The starting design is an antibody Fv modelled against a DUF4248 domain-containing protein from Parabacteroides.

Target sequence: MEETRNYTRVWAFYELALCYFPESTPKVASEKLRRWINESGNLKDKLLALDWKPGKKLLTPRQSTCIFDHLGEP

Starting design: VH: EVQLVESGGGLVQPGGSLRLSCAASGFTISGYAMSWVRQAPGKGLEWVSLIFKTGYALYADSVKGRFIISRDNSKNTLYLQMNSLRAEDTAVYYCARARLPRGMGVWGQGTTVTVSS VL: DIQLTQSPSFLSASVGDRVTITCRASQGIDNDLAWYQQKPGKAPKLLIYGASKLRSGVPSRFSGSGSGTEFKLTISSLQPEDFATYYCQQNYRLTPWTFGQGTRLEIK

Structure prediction before any mutation:
């Protein structure tokens, strides 16, 4: 049995965060995801190389895929 | 059926090395974060290491610099290379499949490492 | 590091009893707490994640509550198969993941 989710579209940052933290408010989920990005090795550097700006509300498909590929299944 | 089976434990002298293996079946380890957790005799659980989907690894301070987590996707197997072993590394070592927001939902049966003169 | 302290460390109870185990975090962790059950000689089993989400296949007599720094695992009517050691674990911080010291639940 294998379960996959496709993040090949534009995501709001809070929307992606709620995939990982569905029990949190959008604000808290975003704060948690941002903390995990900082703690998860070089994920932040990879996102910055994909033109991610901390504080931006939208993620490009490449940025959202980068998060999913690093952190794994929500 | 999802399973994890550890092997490679045994008796080793302080300063020695051991490599633990964790064979996965029913899923592909390259799609998940994977973890090692240990439990000293009569003691609680202690997180040892985590490897992300991308291959980046995190370690507990007590093992950093001595242990290396890795995986071989072609063999669907997770490894823990343990070097410079100490008496306090004596434990049952479990491998686990992690979902970072949830925890460790799939565990192996454990393999025992004893570090003794 | 986030320290998790469980209370009690040891609990003796009878079948049918309502049992509550507490886990206290050294700092706020929102709802990022999991509970595991471990029987002697076996691997731990994930029961609850996100403080209160019951994992599929876990009996409904198990429930979790709390947020911030104080969390509880409750067994509403203890069954013979529930005698085990219970661990809380936080995933608020990835470096490192930490467990509580365990609560051993035994038959009275």
């Amino acid at each position: 049995m294998e379960e996959t989710r496709n993040y090949t579209r534009v995501w709001a940052f809070y929307e992606l965060a709620l995939c990982y933290f569905p029990e949190s408010t959008p604000k808290v989920a975003s704060e948690k995801l941002r903390r995990w990005i900082n703690e998860s090795g070089n994920l932040k550097d990879k996102l910055l190389a994909l033109d991610w700006k901390p504080g931006k509300k939208l993620l490009t498909p490449r940025q959202s895929t980068c998060i999913f590929d690093h952190l794994g299944e929500p | 059926e999802v399973q994890l089976v550890e092997s490679g434990g045994g008796l080793v002298q302080p300063g020695g090395s051991l490599r633990l293996s964790c064979a996965a079946s029913g899923f592909t380890i390259s799609g998940y974060a994977m973890s090692w957790v240990r439990q000293a005799p009569g003691k609680g659980l202690e997180w040892v290491s985590l490897i992300f989907k991308t291959g980046y690894a995190l370690y507990a301070d007590s093992v950093k610099g001595r242990f290396i987590i890795s995986r071989d996707n072609s063999k669907n197997t997770l490894y823990l290379q343990m070097n410079s072993l100490r008496a306090e590394d004596t434990a049952v070592y479990y491998c686990a499949r992690a979902r970072l927001p949830r925890g460790m939902g799939v565990w192996g049966q454990g393999t025992t490492v004893t570090v003794s003169s | 590091d986030i320290q998790l302290t469980q209370s009690p460390s040891f609990l003796s109870a009878s079948v049918g009893d309502r049992v509550t185990i507490t886990c206290r975090a050294s700092q706020g962790i929102d709802n990022d707490l999991a509970w595991y059950q471990q029987k002697p000689g076996k691997a731990p089993k994930l029961l609850i994640y996100g403080a209160s989400k019951l994992r599929s296949g876990v009996p409904s007599r198990f429930s979790g509550s709390g947020s911030g720094t104080e969390f509880k695992l409750t067994i509403s009517s203890l069954q013979p198969e529930d005698f085990a050691t219970y661990y809380c674990q936080q995933n608020y911080r990835l470096t490192p993941w930490t467990f509580g010291q365990g609560t051993r639940l035994e038959i009275k």

Every structure and effect described here is computed rather than measured. Numbering runs sequentially along each chain instead of following an antibody scheme. Binder residues are marked VH or VL, and unmarked residues belong to the target.

In the starting pose, VH F52, VH K53 and VH T54 of CDR-H2 lie against target D69 to L71, with VH Y56 beside G41. From CDR-H3, VH L100 and VH P101 rest on W36, while VH R99 reaches the backbone of the terminal P74. The light chain meets a charged surface, pairing VL D30 and VL D32 with K32, VL K53 with E23, and VL R93 with E39.

Problem: Are VH G31S, VH A33N and VH K53R together a favourable change for binding?

Solution: Yes, the prediction is favourable, and this mutant becomes the best design so far. VH N33 hydrogen bonds to the backbone of target L71, where alanine made no lasting contact. VH R53 keeps the lysine's contact with D69, adds a hydrogen bond to its backbone and reaches G72. Neither residue at VH 31 engages the target. The new backbone bonds plausibly explain the gain, though no substitution is tested alone.

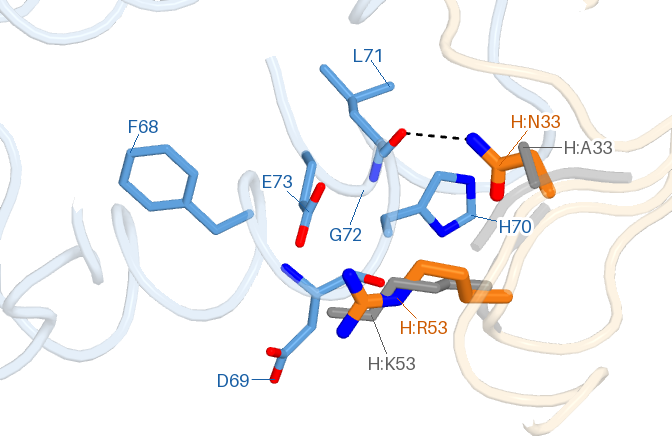
VH K53R and VH A33N beside target D69, L71 and G72, with old side chains in gray, new ones in orange and target residues in blue. Each close-up shows one of several predicted models, with close polar atoms joined by dashes; the text counts only contacts that most of the models share.

Problem: Is the mutant with VH Y56W, VL N91E and VL Y92L an improvement?

Solution: No, it is a predicted step backward. VL Y92 lies against target R35 and hydrogen bonds to it, whereas leucine shifts to K32 and a backbone bond with W36. Tryptophan at VH 56 covers G41 as well as N42, and VL 91 only grazes W36 either way. Losing the hold on R35 may be the cost, but the three effects cannot be separated.

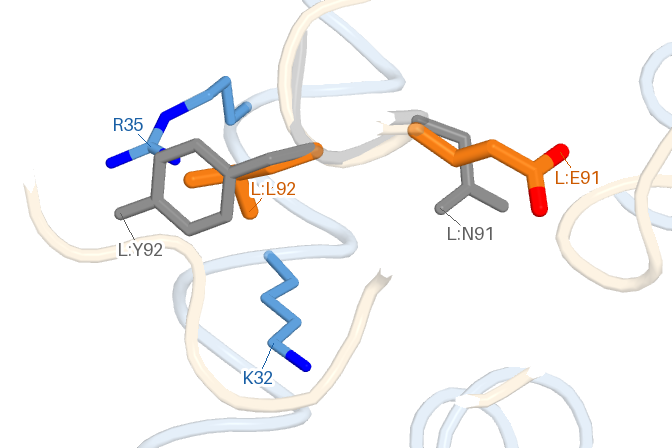
VL Y92L and VL N91E with target K32 and R35.

Problem: If VH R99F, VH L100F and VL L94R were made, would binding suffer?

Solution: Yes, predicted binding suffers badly. The mutant cannot be placed reliably on the target, so its contacts are unknown. It gives up an arginine that bonds to E2 and P74, along with the leucines that flank W36. Bulk or charge may be hard to fit around that tryptophan, but this is conjecture.

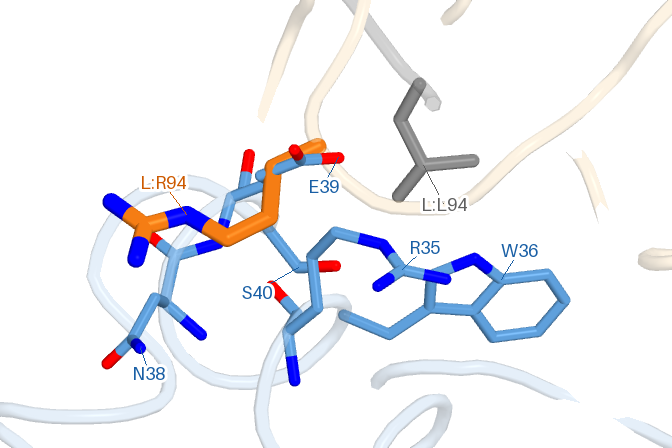
VL L94R, laid onto the earlier design's pose, near target W36, E39 and S40.

Problem: Is the design a worse binder after VH R99E?

Solution: Yes, it is expected to bind worse. Arginine forms a salt bridge with target E2 and a hydrogen bond to the P74 backbone, while glutamate finds no stable partner. VH L100 also slips off L71, and VH P101 off P74. With E2, E73 and the end of the chain nearby, another negative charge is probably repelled.

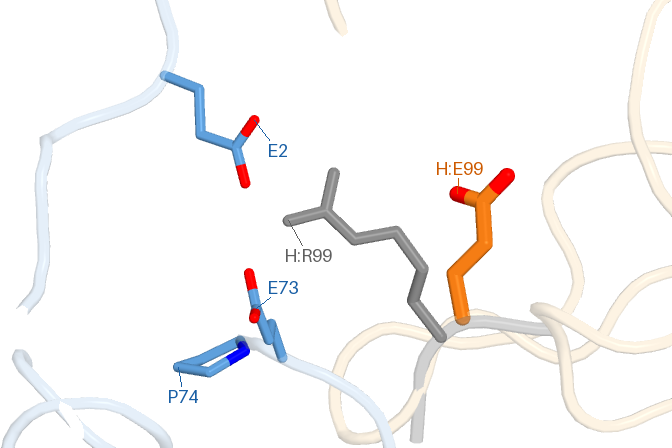
VH R99E with target E2, E73 and P74.

Problem: Suppose VH R53H, VL D32E and VL Y92Q were introduced. What would happen to binding?

Solution: It is predicted to weaken sharply. Yet VH H53 still bonds to the D69 backbone, VL E32 still pairs with target K32, and VL Q92 still holds R35. The losses are in packing: VH 53 leaves G72, and CDR-H3 trades contact with L71 and P74 for F21. These modest shifts do not fully explain so large a drop.

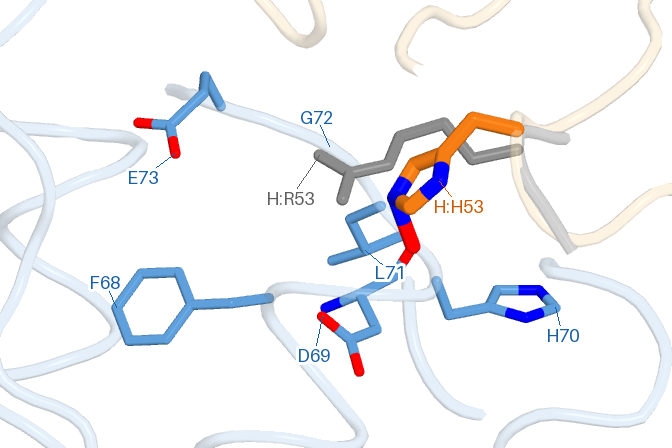
VH R53H beside target D69, H70 and G72.

Problem: Does VL D30E do anything to binding at all?

Solution: Yes, it weakens the computed binding. Aspartate makes a hydrogen bond to target S24 and a salt bridge with K32. Glutamate still touches K32 but loses both polar interactions. The charge is unchanged, so the extra methylene presumably carries the carboxylate out of position.

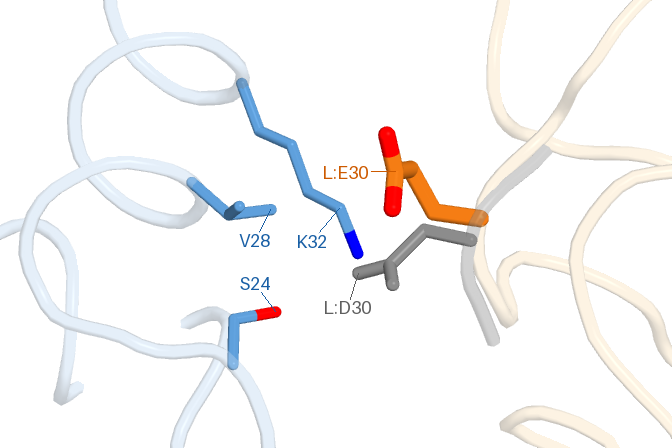
VL D30E with target S24, V28 and K32.

Problem: Would VH F52S, VH Y56D and VH P101V make a favourable combination?

Solution: No, the prediction is unfavourable. VH D56 gains a salt bridge with target K46 and hydrogen bonds to H70 and the N42 backbone. However, serine at VH 52 only brushes H70, where phenylalanine pressed against S40 and H70, and VH V101 lacks the proline's contact with P74. The lost packing may outweigh the new polar bonds.

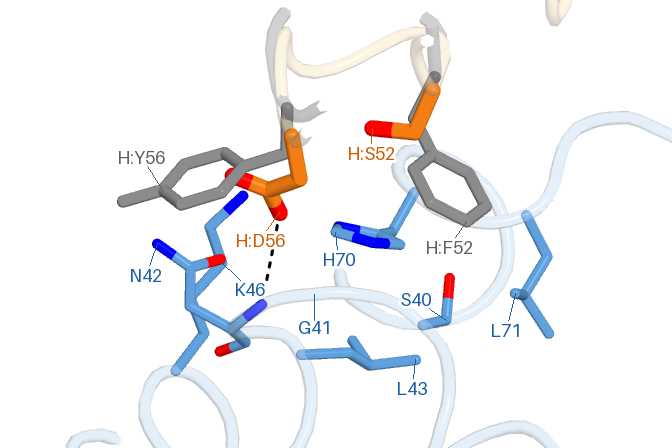
VH Y56D and VH F52S among target S40, N42, K46 and H70.

Problem: Does VL D32E alone improve on the best design so far?

Solution: No, modelled binding takes a step backward. Glutamate keeps the salt bridge with target K32 and even adds packing against F21 and K32, while elsewhere VH R99 loses its bridge to E2. The local contacts do not explain the decline, though the longer side chain might nudge the whole pose.

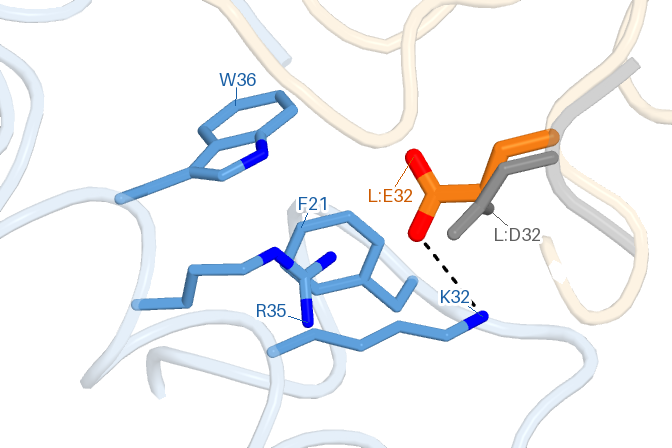
VL D32E with target F21, K32 and W36.

Problem: Would binding suffer with VH Y56S?

Solution: No, it is predicted to improve, and the substitution is carried forward. Tyrosine merely leans on target N42, whereas serine hydrogen bonds to its backbone. VH R99 also settles against E73. A small polar side chain seems to suit the S40 to N42 loop, probably because it can get close to the main chain.

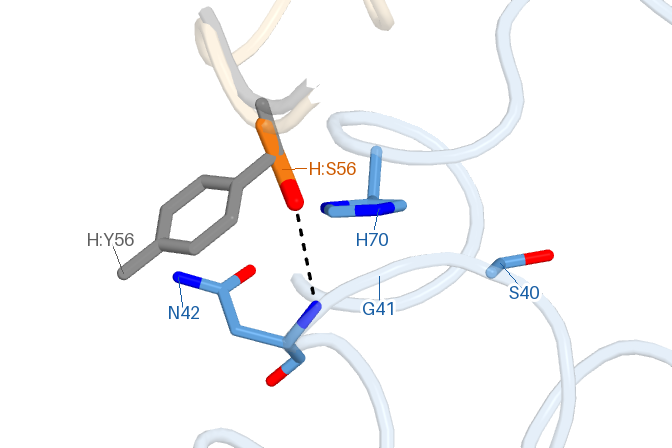
VH Y56S beside target S40, G41 and N42.

Problem: Do VH R53K, VH S56Y and VH R99V leave a worse binder?

Solution: Yes, a far worse one by prediction. VH K53 loses the hydrogen bond to the D69 backbone, and VH Y56 the one to the N42 backbone. VH V99 hardly reaches E73, giving up the arginine's salt bridge there and its bond to P74. All three substitutions remove a grip on the target's main chain, which suggests that these bonds matter collectively.

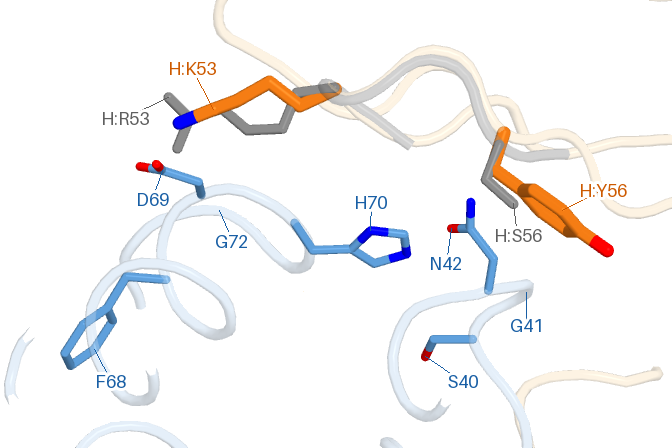
VH R53K and VH S56Y with target G41, N42, D69 and G72.

Problem: What would happen to binding if VL N31K were introduced?

Solution: Little change is expected, and the asparagine stays. Its hydrogen bond to target K32 is exchanged for a salt bridge between the new lysine and E23, while VL D30 loses some contact with K32. Gain and loss appear to cancel.

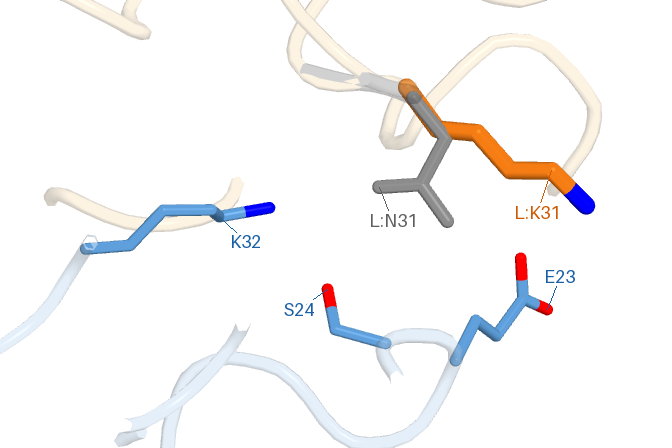
VL N31K with target E23, S24 and K32.

Problem: Do VH A57P, VH R99H and VH M104F have any effect on binding?

Solution: Yes, they strengthen predicted binding, and all three join the best design so far. VH H99 gives up the salt bridge with target E73 but hydrogen bonds to the backbones of both E73 and P74. VH P57 just skims G41, and VH 104 has no lasting target contact before or after. Those two might shape or support their loops, so histidine cannot take sole credit.

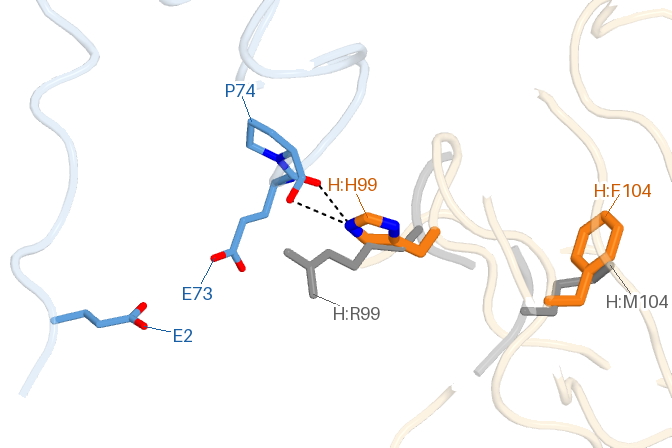
VH R99H and VH M104F with target E2, E73 and P74.

Problem: Is it favourable to combine VH S56Y, VH H99N and VH F104M?

Solution: No, the computed effect is unfavourable. VH Y56 rests on target G41 and N42 without the serine's hydrogen bonds. VH N99 keeps the bond to the E73 backbone but drops P74, and VH 104 remains out of contact. The result agrees with the earlier preference for serine at VH 56, although the other substitutions may contribute.

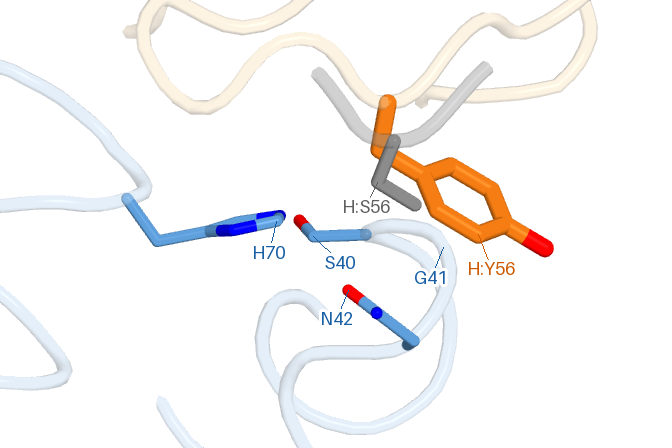
VH S56Y near target G41, N42 and H70.

Problem: Is the VL N31T mutant an improvement over the best design so far?

Solution: No, it is predicted to be on par and is not kept. Threonine loses the asparagine's hydrogen bond to target K32 and makes only glancing contact. Since lysine is tolerated here too, that bond looks dispensable, perhaps because the neighbouring aspartates already hold K32.

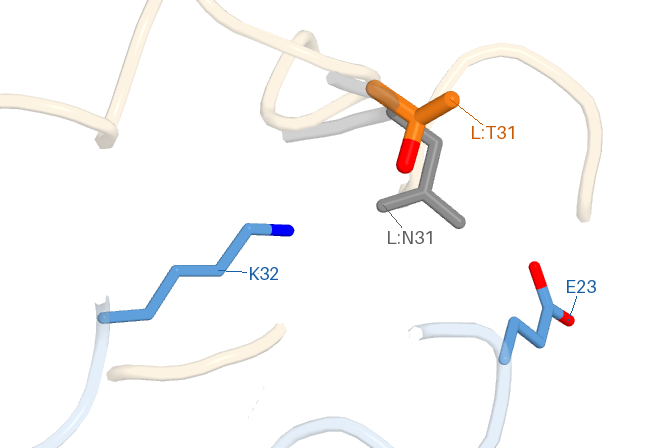
VL N31T with target E23 and K32.

Problem: If VH L100I, VH P101F and VL N91Q were made, would binding be harmed?

Solution: Yes, modelled binding falls steeply. VH I100 retains target W36 and L71 and adds Y20, and VL 91 stays at the fringe of W36. The clearest change is at VH 101, where proline sits against W36 and P74 but phenylalanine meets F21 instead. Replacing a compact, rigid residue may distort CDR-H3, though that substitution is not isolated.

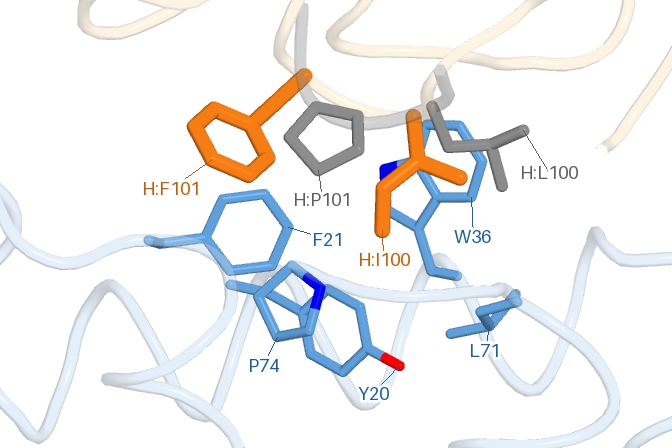
VH L100I and VH P101F among target Y20, F21, W36, L71 and P74.

Problem: Does the design bind worse after VH F52T?

Solution: Yes, it is predicted to bind worse. The phenylalanine ring spans target S40 and H70, and threonine scarcely reaches either. VH R53 and VH L58 pick up contacts with H70 and S40 respectively, apparently without making up the loss. Together with the earlier serine mutant, this suggests the site needs a large side chain.

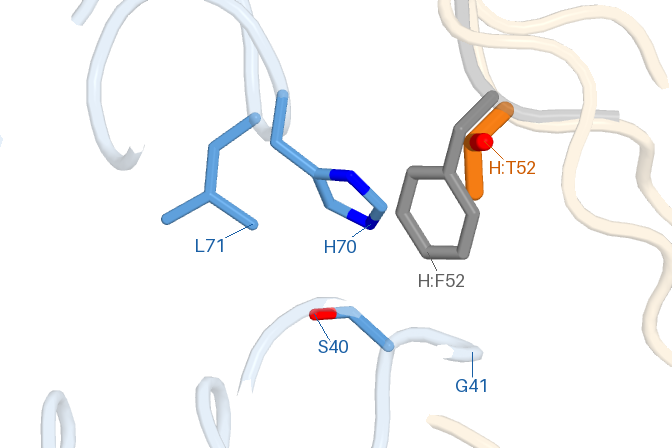
VH F52T beside target S40, H70 and L71.

Problem: Suppose the binder carried VH R53S, VL N91F and VL L94M. How would binding respond?

Solution: It would be expected to weaken. VH S53 keeps the hydrogen bond to the D69 backbone but loses the arginine's packing there. VL F91 still only brushes W36, while VL M94 preserves the leucine's contacts and adds packing on E39 and S40. The contacts reveal no clear cause, and they show that touching more of the target need not help.

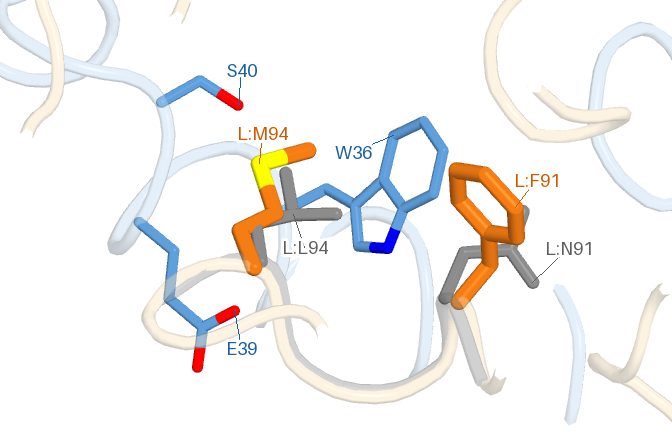
VL L94M and VL N91F with target W36, E39 and S40.

The best design overall carries VH G31S, VH A33N, VH K53R, VH Y56S, VH A57P, VH R99H and VH M104F, with VL unchanged. It is predicted to bind far better than the starting design, and its interface is modelled with confidence.

Final design: VH: EVQLVESGGGLVQPGGSLRLSCAASGFTISSYNMSWVRQAPGKGLEWVSLIFRTGSPLYADSVKGRFIISRDNSKNTLYLQMNSLRAEDTAVYYCARAHLPRGFGVWGQGTTVTVSS VL: DIQLTQSPSFLSASVGDRVTITCRASQGIDNDLAWYQQKPGKAPKLLIYGASKLRSGVPSRFSGSGSGTEFKLTISSLQPEDFATYYCQQNYRLTPWTFGQGTRLEIK

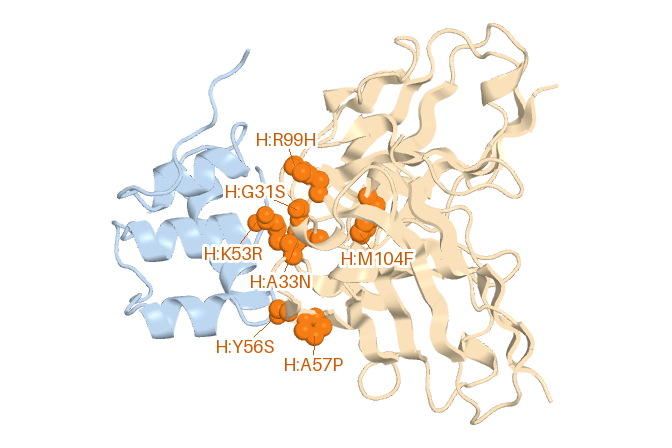
The final complex, with the target in pale blue, the binder in pale orange and side chains that differ from the start as orange spheres.

For this target, the predictions favour polar side chains that reach its backbone: VH N33 to L71, VH R53 to D69, a small VH S56 to N42, and VH H99 to E73 and P74. Only the serine's benefit is shown in isolation. Among these bonds sits hydrophobic packing worth preserving, with a large ring at VH 52 against S40 and H70, and VH L100, VH P101 and VL L94 around W36.

On the light chain, the predictions favour short acids, VL D30 and VL D32, beside target K32. The best design also keeps VL Y92 on R35 and the salt bridges from VL K53 to E23 and VL R93 to E39, while VL 31 has room to vary. The things to avoid are lengthening either aspartate, placing an acid at VH 99, shrinking VH 52 and, on the evidence of combined substitutions, crowding W36 with bulkier or charged side chains.